Scientist: The target is arsenate reductase (glutaredoxin) from Elizabethkingia sp. JS20170427COW: MKAQLLHNTRCSKSRAAVEYLDSKKVDFEIIHLLKEPLTLEELRAVVEKLKIKPSELIRKTDALFKDNFAGQNLAEEDYLKIMQENPSLIQRPILVIEDQAEIGRPLENFDRIL

The starting binder is a nanobody: DVQLVESGGGVVQPGGSLRLSCVASGYTLSTSSNGWYRQAPGKEREKVAHIRRLGTTFYADSAKGRFTISRDESKNTVYLQMNSLRPEDTAAYYCRAFNGRTEDDYWGQGTLVTVSS

Folding the sequences together gives this model.
Amino acid sequence: MKAQLLHNTRCSKSRAAVEYLDSKKVDFEIIHLLKEPLTLEELRAVVEKLKIKPSELIRKTDALFKDNFAGQNLAEEDYLKIMQENPSLIQRPILVIEDQAEIGRPLENFDRIL
Amino acid sequence: DVQLVESGGGVVQPGGSLRLSCVASGYTLSTSSNGWYRQAPGKEREKVAHIRRLGTTFYADSAKGRFTISRDESKNTVYLQMNSLRPEDTAAYYCRAFNGRTEDDYWGQGTLVTVSS
Repeated sequence: MKAQLLHNTRCSKSRAAVEYLDSKKVDFEIIHLLKEPLTLEELRAVVEKLKIKPSELIRKTDALFKDNFAGQNLAEEDYLKIMQENPSLIQRPILVIEDQAEIGRPLENFDRIL
Repeated sequence: DVQLVESGGGVVQPGGSLRLSCVASGYTLSTSSNGWYRQAPGKEREKVAHIRRLGTTFYADSAKGRFTISRDESKNTVYLQMNSLRPEDTAAYYCRAFNGRTEDDYWGQGTLVTVSS
């Protein structure tokens, strides 16, 4: 089973996700969203696996988003490009297993695909 | 002491092939994500391909169908097979090893690829 945790080590919820998965003995790799940014194609695949719109993955409450993009008439593809160029705007942690993904807010959501 | 050493660059005609190698010492490549990046003069460095710790691969659109990344764990080496080379592939090519858990981040010194007639 190839499991990937998309995360930011400076985020307490991301650190909690590592402990959660380790406690369940899941073999997974960590993809650091800021130091190892996803390509646009990788991000599109994640959104497709999550079964949500790109506009539902972006952190709209973040000041960077509010200051630069809020109030615009953006297409869903624009949200992908914004997140690809600004990885801090991606909601995390995210667990990806095969063709499925879940946002770990709360962490128990991961149980849906474990 | 950790070192990543690229080799296999050179001058080749359009349509030719090169195989780049990145050999690590002081570090086990299979514990991390491994990538090939390139930088042409006057341009920003761009990712060409990567292979994740668990084996998943990615290729930039410019490389798809022409380049193949692979890893030989027994030789602690990651490869980039480059086929059907074009003049726009001319660049310095760099190997990177990044571990998402430890945040170890290592780069090679680069190997030059020149595609010209």

Where do they meet?

Colleague: The nanobody covers the target's strand from Glu29 to His32, the loop carrying Lys35 and Glu36, and the start of a helix at Glu41 and Glu42, reaching Lys2, Asp22 and Asp27 nearby. Numbering is sequential along each chain, without an antibody scheme. All structures and binding outcomes here are computed, with no experiment behind them.

Scientist: What does the binder's Phe58→His do in CDR2?

Colleague: Predicted binding is unchanged. Phenylalanine rests against the target's Thr39, Glu41 and Glu42, whereas histidine touches only Glu42 but hydrogen-bonds to it. The polar bond may offset the lost packing. The starting nanobody remains the best design so far.

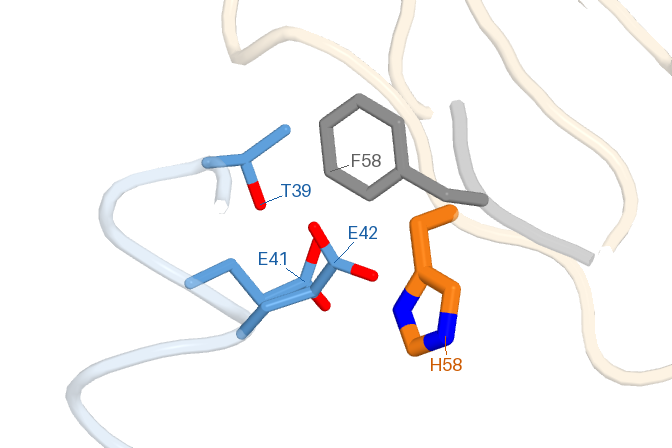
Phe58→His near the target's Thr39, Glu41 and Glu42, with the old side chain gray, the new one orange and target residues blue. Only one of the repeated predictions is pictured each time, with dashes for its possible hydrogen bonds; the description keeps to bonds found in a majority of the models.

Scientist: And Gly100→Tyr, in CDR3?

Colleague: That mutant is a far poorer predicted binder. Glycine just grazes the target's Thr9 and Ile30, and with tyrosine no reliable binding arrangement emerges. Perhaps the loop cannot accommodate a large ring here.

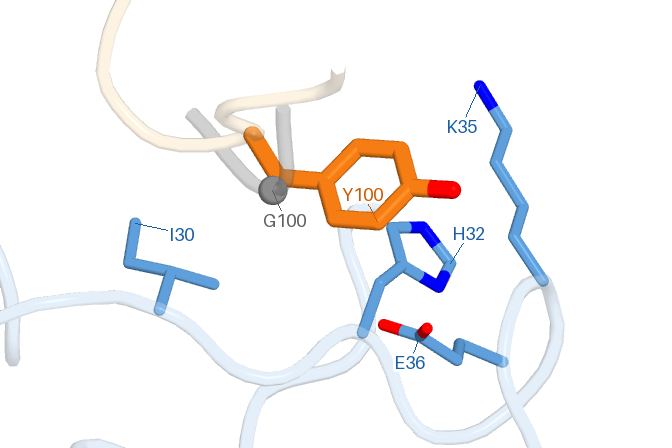
Gly100→Tyr with the target's Ile30, His32, Lys35 and Glu36.

Scientist: What about Arg101→Trp next door?

Colleague: Predicted affinity is lower. Arginine forms a salt bridge with the target's Asp22 and lies against Ile30. The mutant's placement is uncertain, but tryptophan has no charge to pair with Asp22, a plausible reason for the loss.

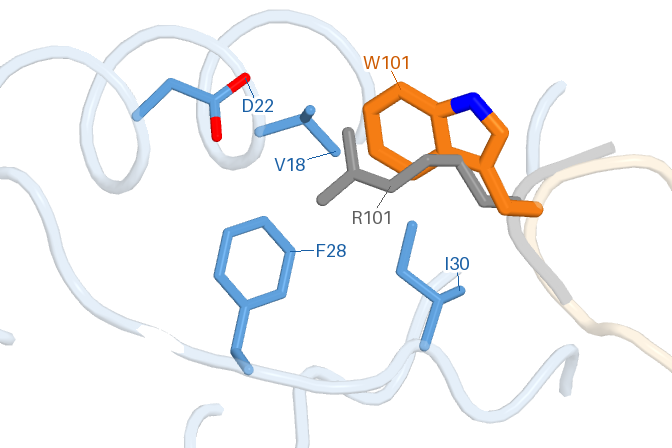
Arg101→Trp with the target's Val18, Asp22, Phe28 and Ile30.

Scientist: How does Phe58→Met fare?

Colleague: It is predicted to be tolerated, without a gain. Methionine keeps contact with the target's Thr39 and Glu42 and lets go of Glu41, so an aromatic ring seems dispensable here.

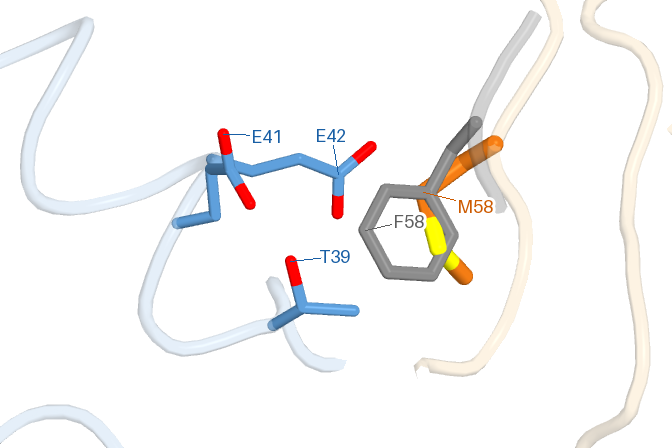
Phe58→Met with the target's Thr39, Glu41 and Glu42.

Scientist: And Phe98→Pro, in CDR3?

Colleague: This is expected to hurt badly. Phenylalanine nestles against the target's His32, Lys35 and Glu36, while the proline mutant cannot be placed with confidence. Proline removes that broad ring and constrains the backbone, and either could be responsible.

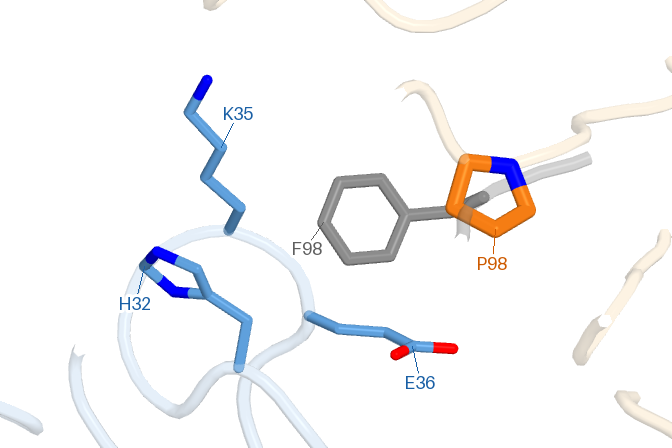
Phe98→Pro, laid onto the earlier design's pose, with the target's His32, Lys35 and Glu36.

Scientist: Moving to CDR1, what comes of Ser33→Val?

Colleague: Predicted binding is essentially unchanged. Serine hydrogen-bonds to the target's Glu36, whereas valine only brushes Glu29 and Glu36. Other contacts reshuffle: the binder's Arg52 switches a salt bridge from Glu42 to Glu29, and its Lys47 pairs with Glu42. Such exchanges may cover the loss. Serine stays.

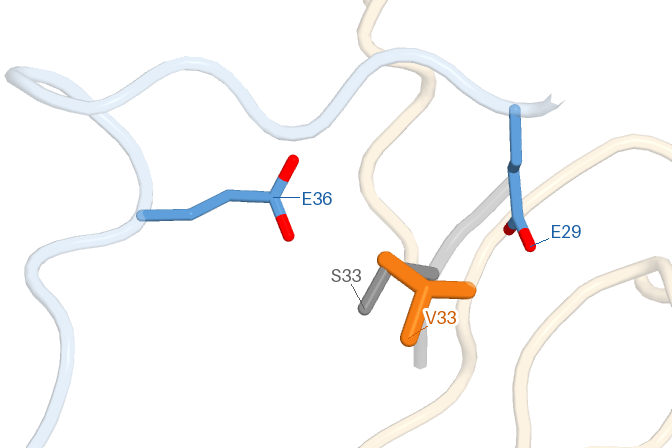
Ser33→Val with the target's Glu29 and Glu36.

Scientist: What about Gly100→Arg?

Colleague: Predicted affinity is much lower. Glycine's light contacts give way to a complex with no dependable geometry. Although the site is rich in acids, a long, positive side chain apparently does not suit this spot.

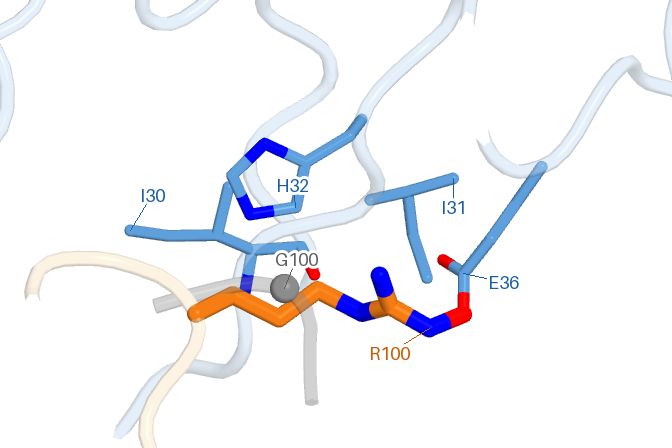
Gly100→Arg with the target's Ile30, Ile31, His32 and Glu36.

Scientist: And Ser33→Asp?

Colleague: The replacement is predicted to be damaging. In place of serine's hydrogen bond, it puts a negative charge close to the target's Glu29 and Glu36. Since neutral valine is tolerated, repulsion is the likelier cause.

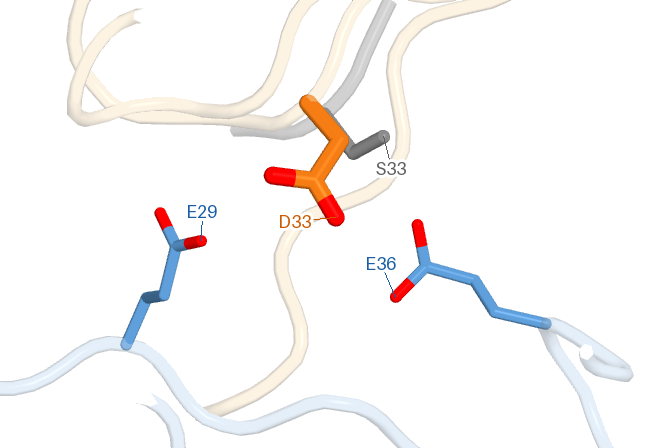
Ser33→Asp with the target's Glu29 and Glu36.

Scientist: How about Gly100→Asp?

Colleague: Predicted binding stays level. Aspartate reaches further than glycine, touching the target's Glu29 and Ile30 and hydrogen-bonding to the Ile30 backbone, while its own backbone bonds to His32. Losses elsewhere, including the salt bridge from the binder's Arg53 to Asp27, may cancel those gains. Glycine is retained.

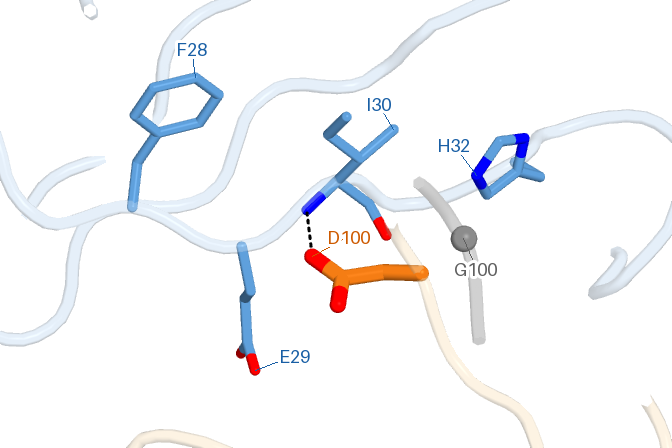
Gly100→Asp with the target's Phe28, Glu29, Ile30 and His32.

Scientist: What does Gly100→Leu do?

Colleague: It is predicted to be severely damaging, and no convincing complex forms. Leucine is not much larger than aspartate, so size alone seems an incomplete explanation. Its side chain also cannot hydrogen-bond to the target's backbone.

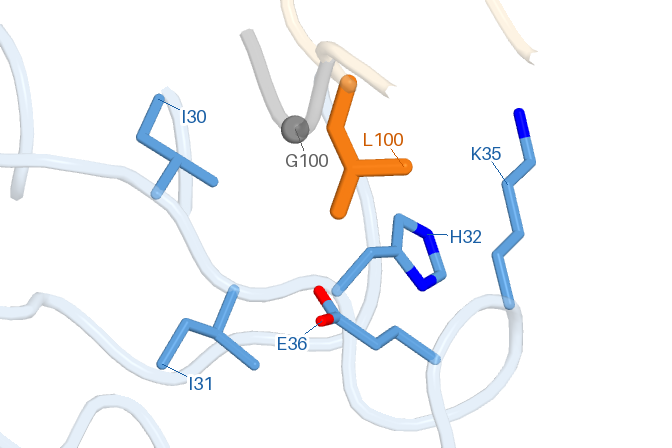
Gly100→Leu with the target's Ile30, Ile31, His32, Lys35 and Glu36.

Scientist: And Gly100→Lys?

Colleague: Predicted binding is sharply reduced, again with the nanobody's position unresolved. Taken together, these mutants suggest that position 100 accepts either no side chain or a short one that can accept hydrogen bonds.

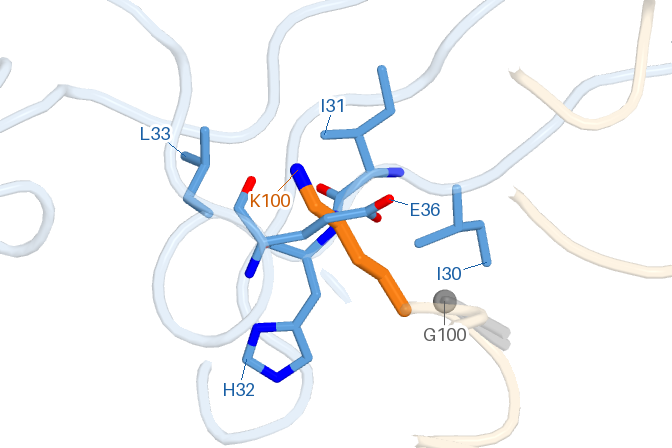
Gly100→Lys, laid onto the earlier design's pose, with the target's Ile30, Ile31, His32, Leu33 and Glu36.

Scientist: Back in CDR2, what happens with Arg52→Met?

Colleague: The mutant is a poorer predicted binder. Methionine preserves arginine's packing against the target's Glu29 and Ile31 but loses the salt bridges to Glu36 and Glu42, which points to the charge as important. A new pairing between the binder's Lys47 and Glu42 apparently does not compensate.

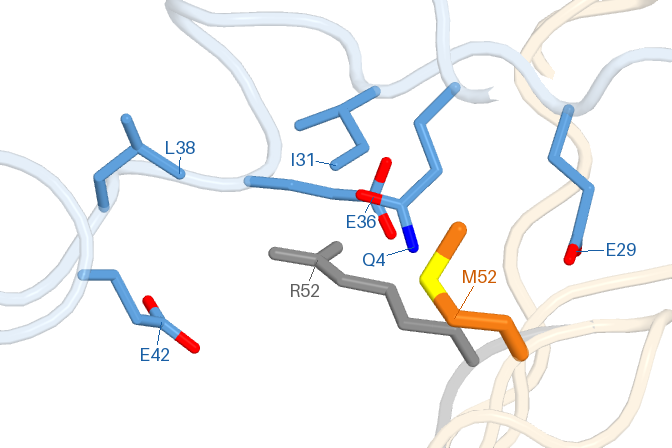
Arg52→Met with the target's Gln4, Glu29, Ile31, Glu36, Leu38 and Glu42.

Scientist: And Tyr59→Gln, also in CDR2?

Colleague: Predicted affinity is higher, making this the best design so far, and Gln59 is carried forward. Tyrosine only skims the target's Glu41, and glutamine makes no persistent contact in this mutant, so the contacts do not explain the gain.

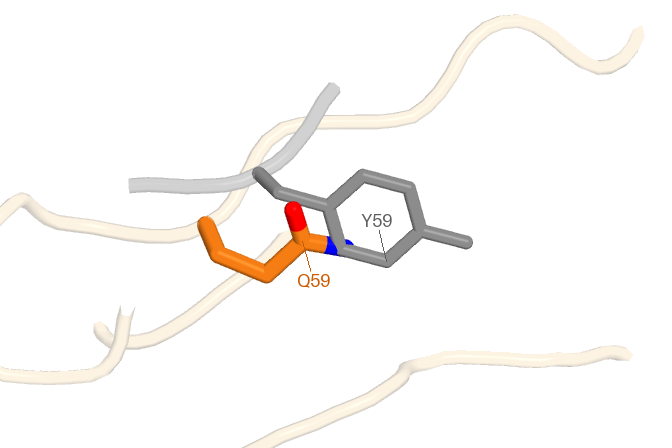
Tyr59→Gln, with no target residue close enough to be drawn.

Scientist: With Gln59 in place, what does Phe58→His do?

Colleague: Predicted binding is unchanged from the best design so far. Phenylalanine now leans on the target's Thr39, and histidine trades that for contact and a hydrogen bond with Glu42. The binder's Lys47 gains a bond to the Pro37 backbone, while its Lys64 loses a salt bridge to Glu41. Phe58 stays.

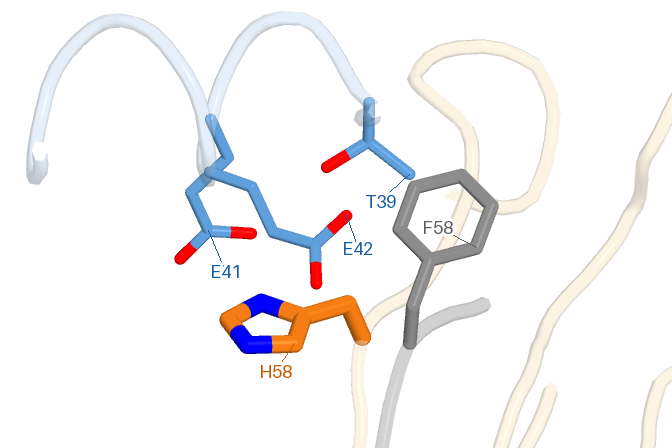
Phe58→His in the Gln59 design, with the target's Thr39, Glu41 and Glu42.

Scientist: What about Leu54→Glu, in the same loop?

Colleague: Predicted binding is greatly improved, and Glu54 joins Gln59 in the best design so far. Leucine touches the target's Lys2 and Glu29, with its backbone bonded to Glu29. Glutamate gives up Glu29, stays against Lys2 and hydrogen-bonds to Gln4. Meanwhile the binder's Ser33 shifts from Glu36 to Glu29, bonding through both side chain and backbone, and its Lys47 bonds to the Pro37 backbone. Some hydrogen bonds elsewhere disappear, including the one from the binder's Arg53 to the Phe28 backbone. A polar, negative side chain plausibly suits the area around Lys2 and Gln4, though the rearrangement may also contribute.

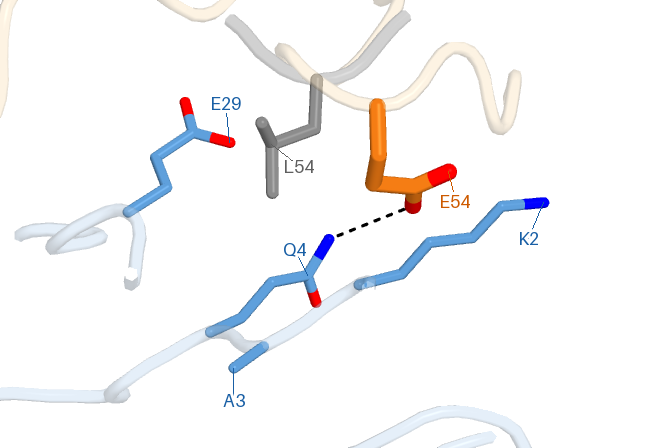
Leu54→Glu with the target's Lys2, Ala3, Gln4 and Glu29.

Scientist: On that design, how does the neighboring Arg53→Tyr fare?

Colleague: Predicted affinity is far lower. Arginine forms a salt bridge with the target's Asp27 and lies along Glu29, bonding to it through its own backbone. Tyrosine still touches Glu29 and adds a hydrogen bond to Lys2, but both of arginine's bonds are lost, as are those from the binder's Ser33 to Glu29. The Lys2 contact seems a poor substitute.

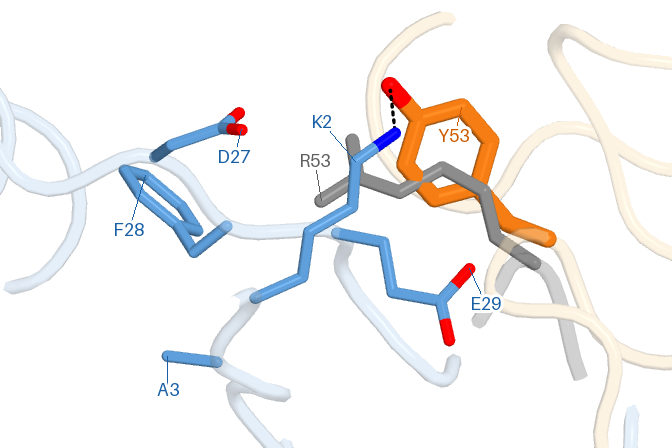
Arg53→Tyr with the target's Lys2, Ala3, Asp27, Phe28 and Glu29.

Scientist: And Arg53→Leu?

Colleague: It is expected to hurt a great deal. Leucine touches the target's Lys2 and Glu29 and keeps the backbone bond, but the Asp27 salt bridge is gone, and the binder's Glu54 now sits near the like-charged Glu29. Both Arg53 replacements remove the positive charge and cost Ser33 its backbone bond to Glu29, suggesting that arginine helps organize this acidic patch.

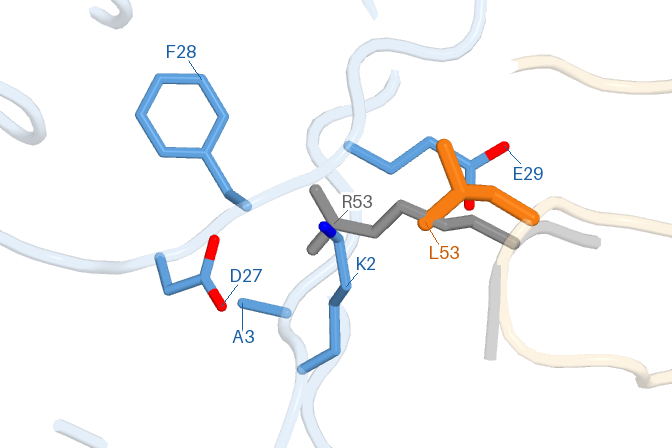
Arg53→Leu with the target's Lys2, Ala3, Asp27, Phe28 and Glu29.

Scientist: Which design is best overall?

Colleague: The one with Tyr59→Gln and Leu54→Glu, a far better predicted binder than the start. Its interface is modelled with confidence, and here the Gln59 backbone hydrogen-bonds to the target's Glu41. Its sequence is: DVQLVESGGGVVQPGGSLRLSCVASGYTLSTSSNGWYRQAPGKEREKVAHIRREGTTFQADSAKGRFTISRDESKNTVYLQMNSLRPEDTAAYYCRAFNGRTEDDYWGQGTLVTVSS

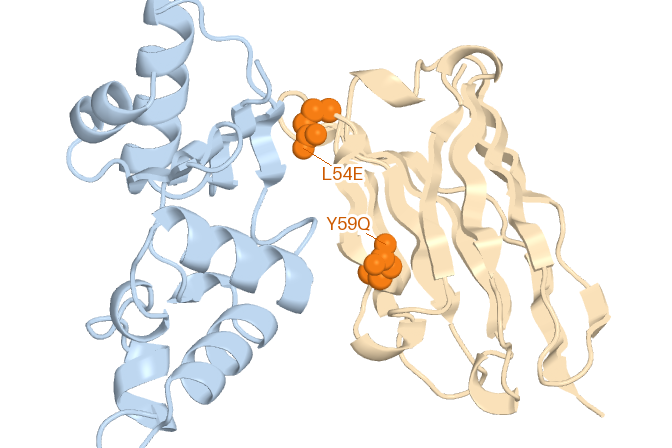
The final complex, with the target pale blue, the binder pale orange and the side chains that differ from the start as orange spheres.

Scientist: So what does this target want from a binder?

Colleague: The predictions favor positive charges facing its acids: the binder's Arg52 at Glu36 and Glu42, Arg53 at Asp27, and Arg101 at Asp22. They also favor Phe98 against the target's His32, Lys35 and Glu36, and glutamate at binder position 54 beside Lys2 and Gln4. Glutamine is preferred to tyrosine at 59 for unclear reasons, while 58 accepts phenylalanine, histidine or methionine. Position 33 does best with a small neutral residue, and 100 with glycine or aspartate. The predictions disfavor uncharged replacements for those arginines, aspartate at 33, proline at 98, and bulky, hydrophobic or positive side chains at 100.